# Side-chain substitutions in a minibinder against ribosomal protein bL25

Target, large ribosomal subunit protein bL25 from Nitratidesulfovibrio vulgaris: MSEQKTLSVQKRDNLGKGANRRLRSEEVVPGVFYDTKGNNVAVQMPAKPLQKLFEEVGRTTVFQLEIEEEGKKSTHPVLIWDALFHPYKKKFTHIDFFGVDLDREIKIRVPLEFVGTSRGVKLGGKLEVYREFIDVMSKPLTLPKKITLDLTELDINSTIMLKDVAMPEGVRPATNENFAILSVLTPKSE

Starting binder, 83 residues: GEPSYEEVERRLREEYRELKEDPEAEDEFVELIREFLKDSDEYMARIAARMIINLVKALKKNPEAGEELFETLLRFMRRLLRQ

Backbone model:
């Protein structure tokens, strides 16, 4: 957190499929910025800077969005709320920026990363994963990119429940419900 | 219980179709969003409300102008309701 990235974007006034198709043909990605203050601003930016930024920040790292509007600039702390890609090419088709209040917790879906090979699986058990993501509450600056679960010590007939997951500092589950994340099950004799 | 995102999207697209033909019927669209966001905190509900206001304003100018704003609302709802 000692350094935040900045992405510069331009406000755009032309909306719709035709306008957005023209932007993409010029390697410009259409997007939108919205926040709780009532802002909803159509924006555009070059594809290359966006790609480089996305590789660094993903959907869980706050960065500064600089919006140029009629010669004026404003800067907002944001998260990438959604990113749409071409189905066959690695090209953005649209991107959403969500302006955040740094002092307020938000609910964010965070991917789970499973590392290590379970002892139970090594002995013939079957790993059954029920959740690949969980919802957490966190202030924007403490959002994790992922939550890592080490499966190495997990035996046959063991289940990891939500309450068993070690949450990073500043992060809590978004629900009090204690659901199963994954299990190592005995193989069936059939 | 919580509806699946697929059901939410289907119902929202149906109501959006009606809203395009009559932007003055925004109350029904707003009520549907409130139903889907009843368990969301006020912060997220406020964002959705602003998106609806902008969507209706755009539709009053041109039925095709709202499409991008509606898709923005759907993406926002997807992130809130995908569980």
């Amino acid at each position: 957190m000692s350094e935040q990235k900045t992405l510069s974007v331009q406000k755009r006034d032309n909306l719709g499929k035709g306008a957005n198709r023209r932007l993409r043909s010029e390697e410009v990605v259409p997007g939108v910025f919205y926040d709780t203050k009532g802002n909803n601003v159509a924006v555009q930016m070059p594809a290359k800077p966006l790609q480089k930024l996305f590789e660094e920040v993903g959907r869980t790292t706050v960065f500064q969005l600089e919006i140029e509007e009629e010669g004026k600039k404003s800067t907002h702390p944001v998260l990438i709320w959604d990113a749409l890609f071409h189905p066959y090419k690695k090209k953005f088709t649209h991107i959403d920026f969500f302006g955040v209040d740094l002092d307020r917790e938000i609910k964010i879906r965070v991917p789970l990363e499973f590392v290590g090979t379970s002892r139970g699986v090594k002995l013939g058990g079957k790993l059954e994963v029920y959740r690949e993501f969980i919802d957490v509450m966190s202030k924007p600056l403490t959002l994790p990119k992922k939550i890592t679960l080490d499966l190495t010590e997990l035996d046959i007939n063991s289940t990891i429940m939500l309450k068993d997951v070690a949450m990073p500092e500043g992060v809590r589950p978004a629900t009090n419900e204690n659901f199963a994340i994954l299990s190592v099950l005995t193989p069936k004799s059939e | 219980g919580e509806p699946s995102y697929e059901e939410v999207e289907r119902r929202l697209r149906e109501e959006y179709r009606e809203l395009k033909e009559d932007p003055e019927a925004e109350d029904e669209f707003v009520e549907l969003i409130r139903e889907f966001l009843k368990d969301s905190d006020e912060y997220m509900a406020r964002i959705a409300a602003r998106m609806i206001i902008n969507l209706v304003k755009a539709l009053k100018k041109n039925p095709e102008a709202g499409e991008e704003l509606f898709e923005t609302l759907l993406r926002f709802m997807r992130r809130l309701l995908r569980q």

The site lies mostly on the target's strands and adjoining loops. It offers aromatic and aliphatic surface (Tyr34, Trp81, Phe98, Ile106), an acidic patch (Asp82, Asp96) and several basic residues (Arg59, Arg104, Lys107, Arg109). The binder meets it mainly with helices 3 and 4 and the loop before helix 3.

All structures here are predicted, and every change in binding is computed from them, not measured. Each candidate is compared with its parent, the best design up to that point.

## The loop leading into helix 3

Candidate 1 changes binder serine 40 to glutamate and methionine 44 to proline. Ser40 has no steady partner, while Met44 rests against target Trp81, Phe98 and Ile106. The pair is disfavored by the calculation, and no reliable bound pose emerges. Proline probably disturbs helix 3 while removing a long hydrophobic side chain, though the glutamate may contribute.

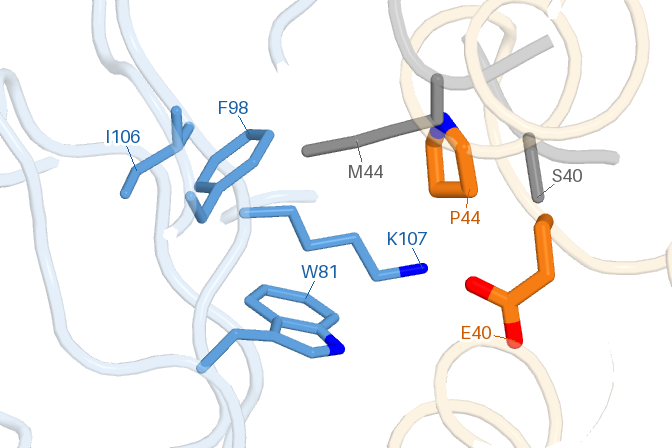
Methionine 44 to proline and serine 40 to glutamate, with old side chains gray, new ones orange, and target Trp81, Phe98, Ile106 and Lys107 blue. These views use one predicted model apiece and draw its polar contacts as dashes; the text counts only contacts that most of the models share.

Candidate 2 changes only serine 40 to phenylalanine, at the same unengaged loop position. The prediction is about level with the parent. Phe40 also finds no lasting contact, and binder Met44 loses its packing against target Phe98. The ring seems to have nothing to settle on.

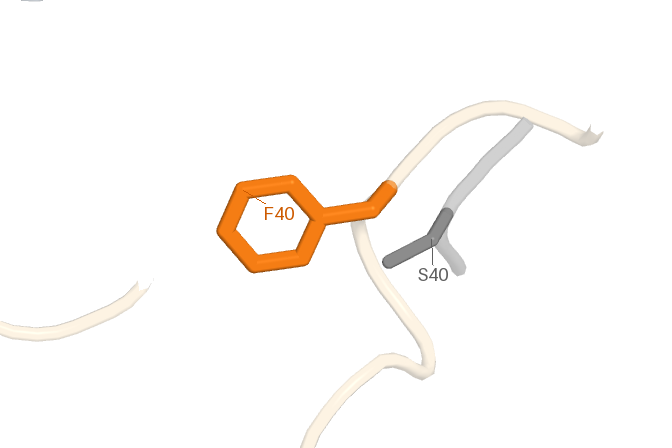
Serine 40 to phenylalanine, with no target residue near enough to draw.

Candidate 3 changes aspartate 41 to glutamine, replacing a loop residue that forms a salt bridge with target Arg104. It comes out far ahead in the prediction and becomes the parent. Gln41 hydrogen-bonds to the backbone of target Glu105 and Lys107 and lies against Ile106 and Lys107. The backbone of binder Asp39 also bonds to target Lys107, although binder Tyr43 loses its contacts with target Phe98 and Asp101. A longer, neutral side chain that both donates and accepts hydrogen bonds likely suits this exposed backbone better than a carboxylate.

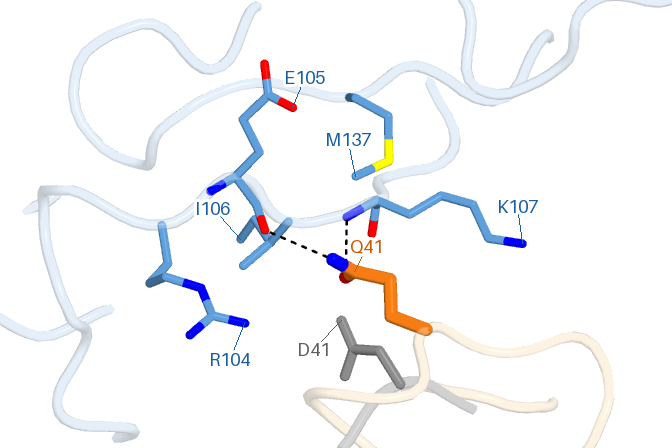
Aspartate 41 to glutamine beside target Arg104, Glu105, Ile106 and Lys107.

## Helices 3 and 4 over the target strands

Candidate 4 changes tyrosine 43 to phenylalanine and phenylalanine 76 to histidine. On helix 3, Tyr43 touches target Thr36 and Arg104; on helix 4, Phe76 sits among target Tyr34, Trp81 and Phe98. The calculation shows no clear preference, so the parent stays. Phe43 keeps both partners, while His76 contacts only target Tyr34, adding a hydrogen bond to it. That bond may offset the lost aromatic packing, but the two substitutions could also mask each other.

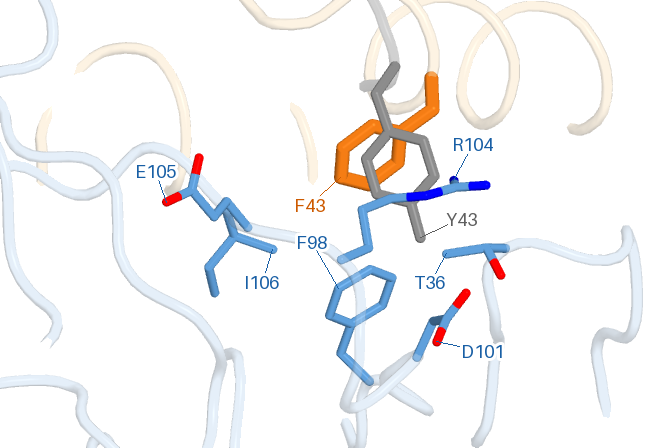
Tyrosine 43 to phenylalanine near target Thr36, Phe98, Asp101 and Arg104.

Candidate 5 changes arginine 75 to leucine on helix 4. Arg75 lies across target Asp82, Leu84 and Asp96, forming a salt bridge with Asp96. This candidate falls behind in the prediction. Leu75 touches the same target residues plus His94 but cannot pair with an acid, which suggests that this patch rewards charge as well as packing.

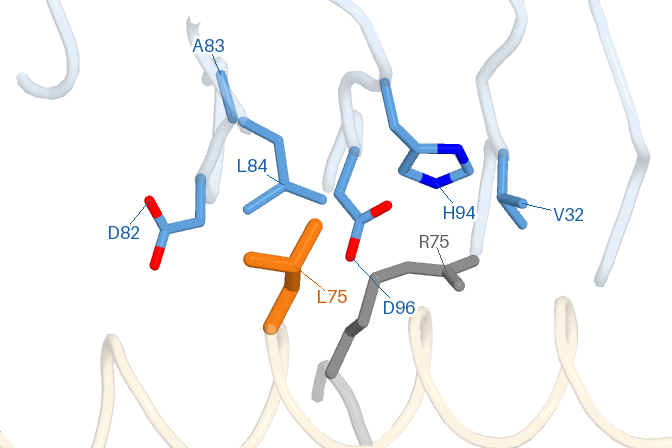
Arginine 75 to leucine among target Asp82, Leu84, His94 and Asp96.

## Around target Glu105 to Lys107

Candidate 6 changes glutamate 15 to methionine and glutamine 41 to aspartate. Glu15, on helix 1, makes no steady target contact, while Gln41 bonds to the backbone of target Glu105 and Lys107. The calculation disfavors the combination. Neither new residue engages the target, and the bond from binder Asp39 to target Lys107 disappears. Given candidate 3, losing the glutamine is the likely cost.

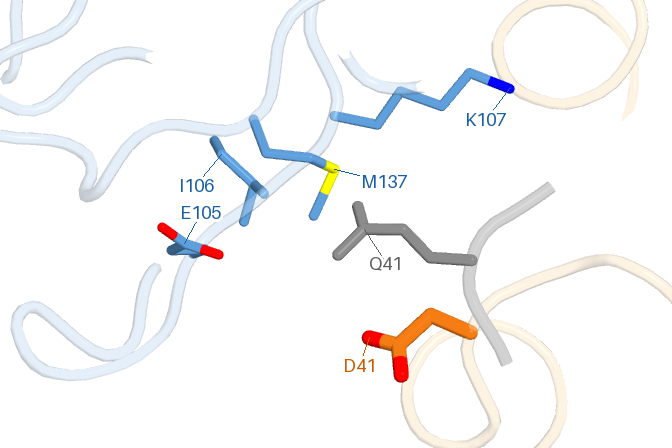
Glutamine 41 to aspartate near target Glu105, Ile106 and Lys107.

Candidate 7 changes glutamine 41 to glutamate, alanine 45 to valine on helix 3, and phenylalanine 70 to leucine on helix 4. Only Gln41 has steady partners, target Glu105 to Lys107. The candidate comes out behind in the prediction. Glu41 merely grazes target Lys107 and Met137, and Val45 and Leu70 remain unengaged. Glutamate has glutamine's reach but lacks its hydrogen-bond donor, a plausible explanation that the other two substitutions leave unproven.

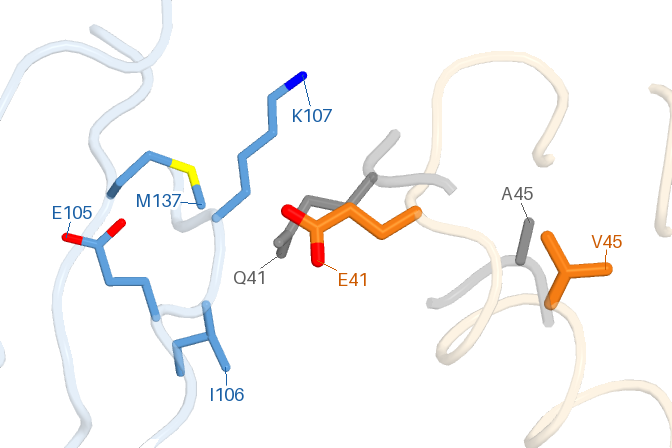
Glutamine 41 to glutamate and alanine 45 to valine, with target Glu105, Ile106, Lys107 and Met137.

## The helical face and its edges

Candidate 8 changes glutamate 68 to methionine and arginine 75 to glutamate, both on helix 4. Glu68 touches target Leu15 and bonds to the backbone of target Gly16, while Arg75 pairs with target Asp96. The calculation strongly disfavors this candidate and cannot place it with confidence. Repulsion between Glu75 and target Asp82 and Asp96 is a likely cause, though its effect is not isolated.

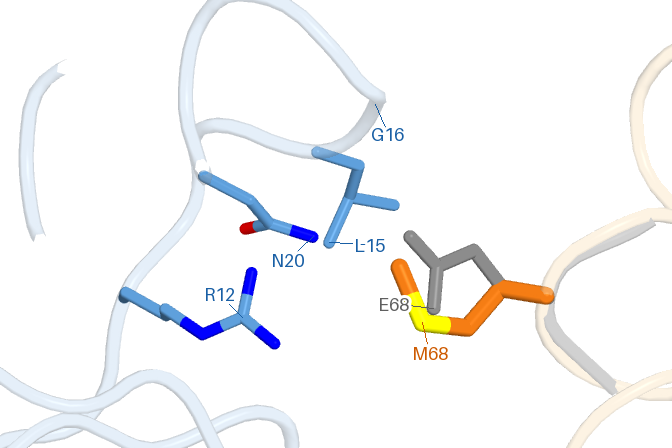
Glutamate 68 to methionine, laid onto the parent's pose beside target Arg12, Leu15, Gly16 and Asn20.

Candidate 9 changes isoleucine 47 to serine on helix 3, where Ile47 nestles against target Thr36 and Phe98. It lands far behind in the prediction, with no dependable docking. A small polar side chain probably leaves the target's aromatic ring poorly covered. So large an effect from one substitution points to an important hydrophobic contact.

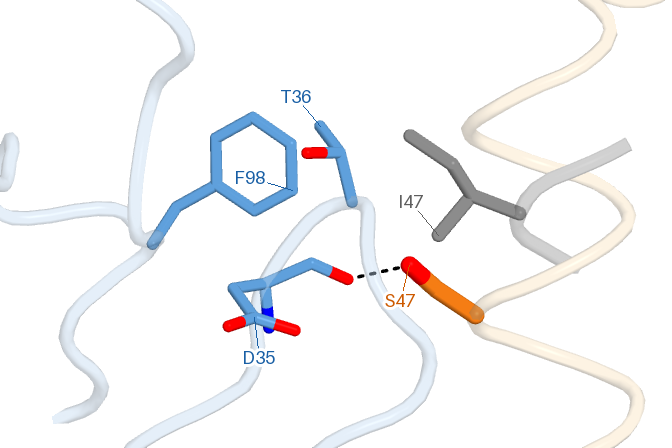
Isoleucine 47 to serine facing target Asp35, Thr36 and Phe98.

Candidate 10 changes leucine 69 to valine, at a point where helix 4 leans on target Asn40. The substitution is disfavored by the calculation. Val69 scarcely reaches that asparagine. Its shorter length is the likely reason, perhaps along with valine's lower preference for helices.

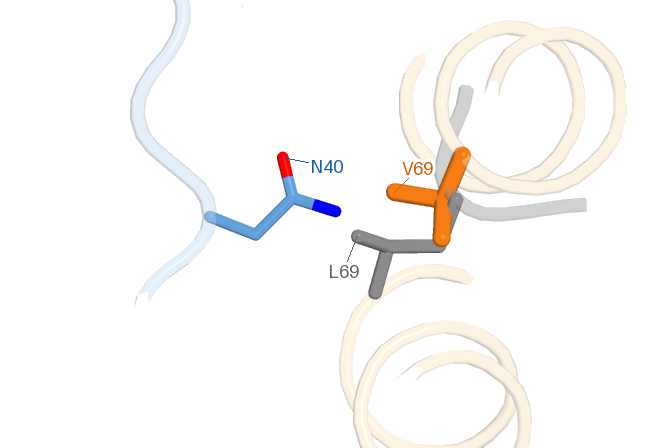
Leucine 69 to valine next to target Asn40.

Candidate 11 changes glutamate 26 to methionine on helix 2, serine 40 to phenylalanine and glutamine 41 to aspartate. Of these, only Gln41 holds the target, along Glu105 to Lys107. The prediction puts the candidate far behind. Phe40 now rests on target Lys107, but Asp41 only brushes target Glu105, and binder Met44 loses target Trp81. The ring apparently cannot replace the glutamine's backbone bonds, though the size of the drop cannot be assigned to one substitution.

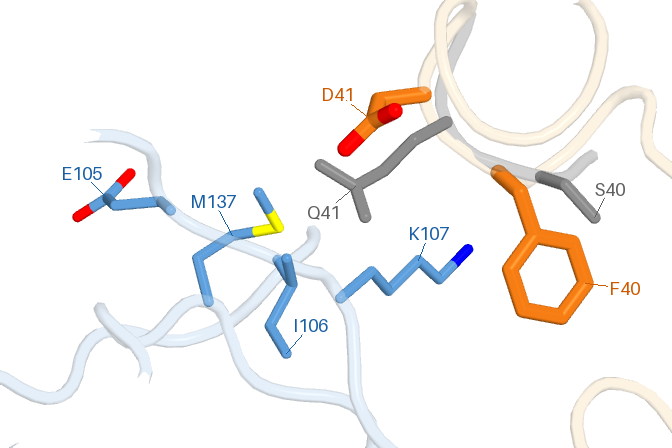
Glutamine 41 to aspartate and serine 40 to phenylalanine by target Glu105, Ile106 and Lys107.

Candidate 12 changes tyrosine 43 to tryptophan and asparagine 54 to valine on helix 3, and threonine 72 to methionine on helix 4. Tyr43 touches target Thr36 and Arg104, Asn54 bonds to the backbone of target Gly38, and Thr72 meets target Tyr34. The set is heavily disfavored by the calculation, and its pose is uncertain. Two larger side chains may crowd the interface, and valine cannot make asparagine's side-chain hydrogen bond.

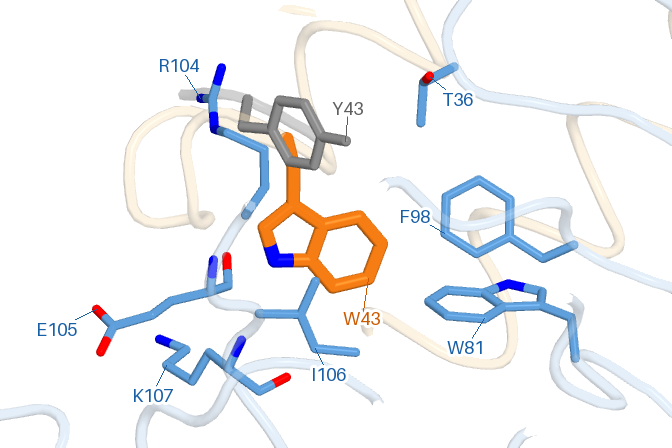
Tyrosine 43 to tryptophan, laid onto the parent's pose near target Thr36, Phe98, Arg104 and Ile106.

## Around target Trp81, Phe98 and Thr36

Candidate 13 changes methionine 44 to leucine and arginine 79 to lysine. Met44 spans target Trp81, Phe98 and Ile106. Arg79, on helix 4, bonds to the backbone of target Arg59 and Ile80 and lies against Arg59 and Trp81. The pair comes out far behind in the prediction. Leu44 retains only target Phe98. Lys79 touches target Trp81 and Asp82 and bonds to the Trp81 backbone, but its charge sits close to target Arg59. Reduced hydrophobic coverage and repulsion may both matter.

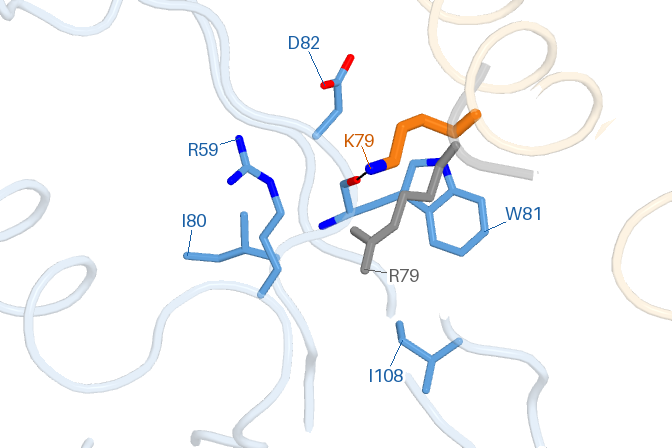
Arginine 79 to lysine among target Arg59, Ile80, Trp81 and Asp82.

Candidate 14 changes isoleucine 47 to valine and arginine 50 to lysine on helix 3. Ile47 contacts target Thr36 and Phe98, while Arg50 skims the target loop from Thr36 to Gly38. The calculation favors the pair, and both are carried forward. Val47 keeps both partners, and Lys50 bonds to the backbone of target Thr36 while lying along Lys37 and Gly38. Binder Tyr43 regains its backbone bond to target Asp101. Slightly smaller side chains may let the helix settle, with valine preserving the hydrophobic contact that serine presumably could not.

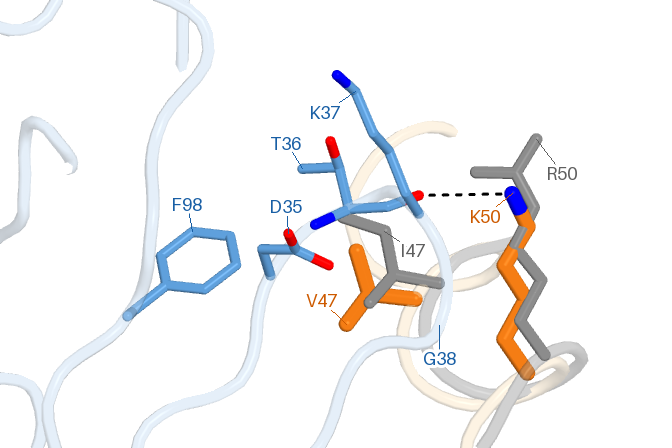
Arginine 50 to lysine and isoleucine 47 to valine, with target Thr36, Lys37, Gly38 and Phe98.

Candidate 15 changes tyrosine 5 to tryptophan, aspartate 39 to alanine and methionine 44 to phenylalanine. Tyr5, on helix 1, has no steady partner, loop residue Asp39 grazes target Lys107, and Met44 touches target Trp81, Phe98 and Ile106. This candidate comes out ahead in the prediction and is the new parent. Trp5 and Ala39 add no contacts, Phe44 keeps all of methionine's partners, and binder Tyr43 regains target Phe98. A rigid ring may fill this aromatic patch better, but no candidate tests it alone.

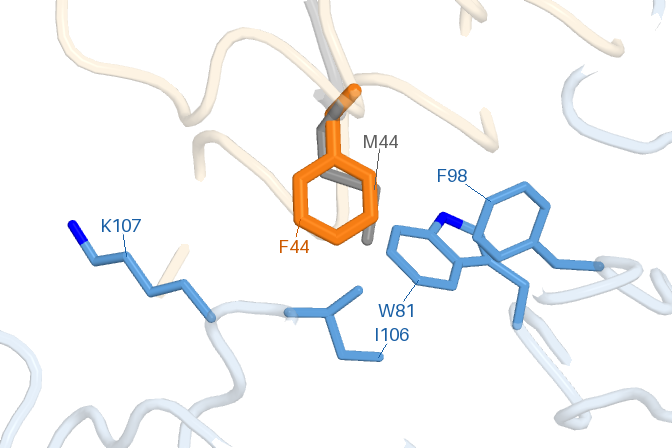
Methionine 44 to phenylalanine against target Trp81, Phe98 and Ile106.

## From helix 4 across to the loop

Candidate 16 changes arginine 75 to lysine, phenylalanine 76 to isoleucine and glutamine 83 to glutamate. Arg75 pairs with target Asp96, Phe76 sits on target Tyr34 and Trp81, and the terminal Gln83 meets target Arg109. The calculation puts it far behind and yields no trustworthy pose. Losing both arginine's broad charged group and an aromatic ring could undermine helix 4's fit, but there are no contacts to confirm this.

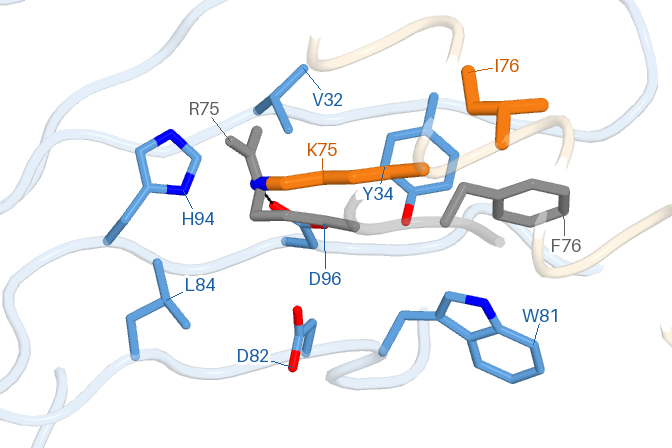
Arginine 75 to lysine and phenylalanine 76 to isoleucine near target Tyr34, Trp81, Asp82 and Asp96.

Candidate 17 changes glutamate 68 to tyrosine. In this parent, Glu68 has only glancing contact with target Arg12 and Asn20. The prediction is essentially unchanged, and the parent is kept. Tyr68 reaches target Leu15, Asn40 and Ala42 and hydrogen-bonds to Asn40, while binder Arg75 loses target Leu84. The contacts do not clearly explain why the added packing brings no gain.

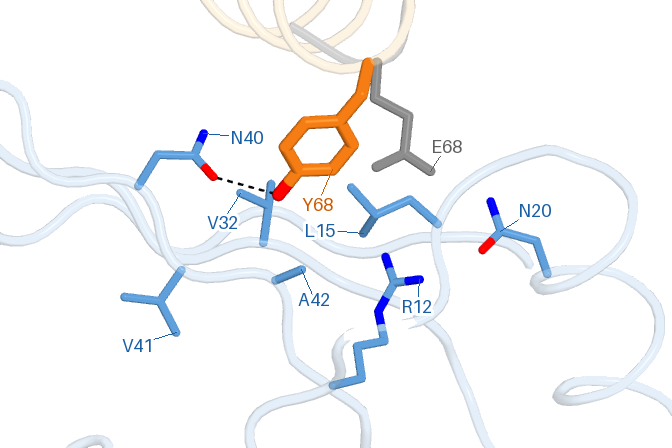
Glutamate 68 to tyrosine near target Arg12, Leu15, Asn20, Asn40 and Ala42.

Candidate 18 changes glutamine 41 to aspartate, phenylalanine 44 to methionine and lysine 50 to arginine, restoring three starting residues. Gln41 bonds to the backbone of target Glu105 and Lys107, Phe44 covers target Trp81, Phe98 and Ile106, and Lys50 lines target Thr36 to Gly38. The reversion is disfavored by the calculation. Met44 and Arg50 keep those partners, while Asp41 trades the backbone bonds for a salt bridge to target Lys107. Binder Tyr43 and Val47 both lose target Phe98. The result again fits a preference for glutamine, though looser packing may share the blame.

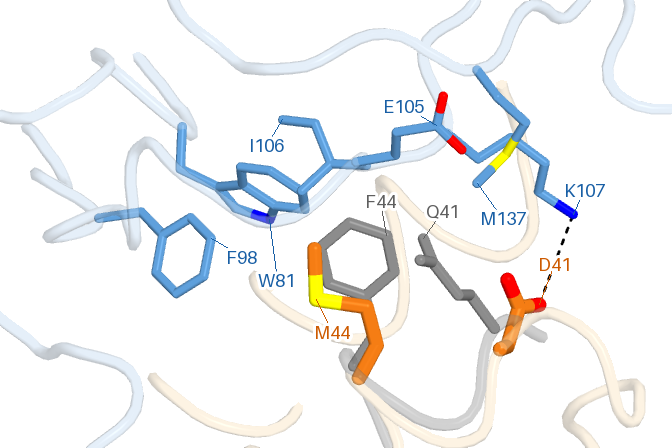
Phenylalanine 44 to methionine and glutamine 41 to aspartate, with target Trp81, Phe98, Glu105, Ile106 and Lys107.

## The whole interface

The best design overall is candidate 15: GEPSWEEVERRLREEYRELKEDPEAEDEFVELIREFLKASQEYFARVAAKMIINLVKALKKNPEAGEELFETLLRFMRRLLRQ

It carries Trp5, Ala39, Gln41, Phe44, Val47 and Lys50, and comes out far ahead of the starting binder in the prediction, with a confidently modelled interface.

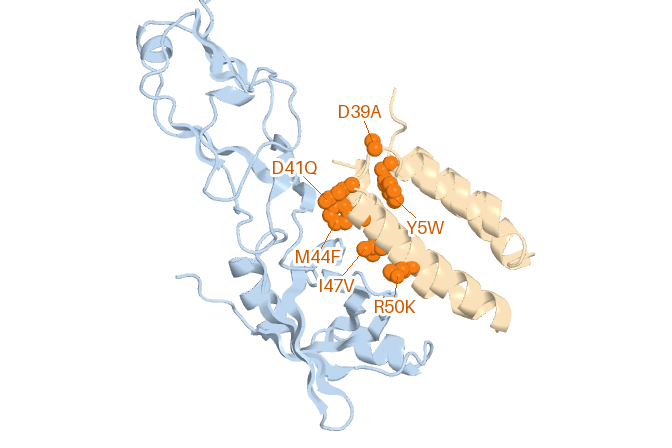
The final complex, with the target pale blue, the binder pale orange and side chains that differ from the start as orange spheres.

The predictions favor a neutral amide at binder position 41, where glutamine reaches the backbone of target Glu105 and Lys107. This is the only gain traced to a single substitution. On helix 3, they favor hydrophobic cover for target Trp81, Phe98 and Ile106, supplied by Phe44 and a branched aliphatic residue at 47, with Lys50 along the target's Thr36 loop. The support for Phe44, Val47 and Lys50 comes from combined substitutions.

On helix 4, they favor Arg75 facing target Asp96 and leucine over valine at 69. The best design also keeps Phe76 and Arg79 against target Trp81. Binder positions 40 and 68 accept an aromatic ring without predicted benefit.

The predictions argue against an acid at binder position 41, a small polar residue at 47 and loss of positive charge at 75. Proline or leucine at 44, lysine at 75 or 79, and added bulk at 43 and 72 also call for caution, although each appears only alongside other substitutions.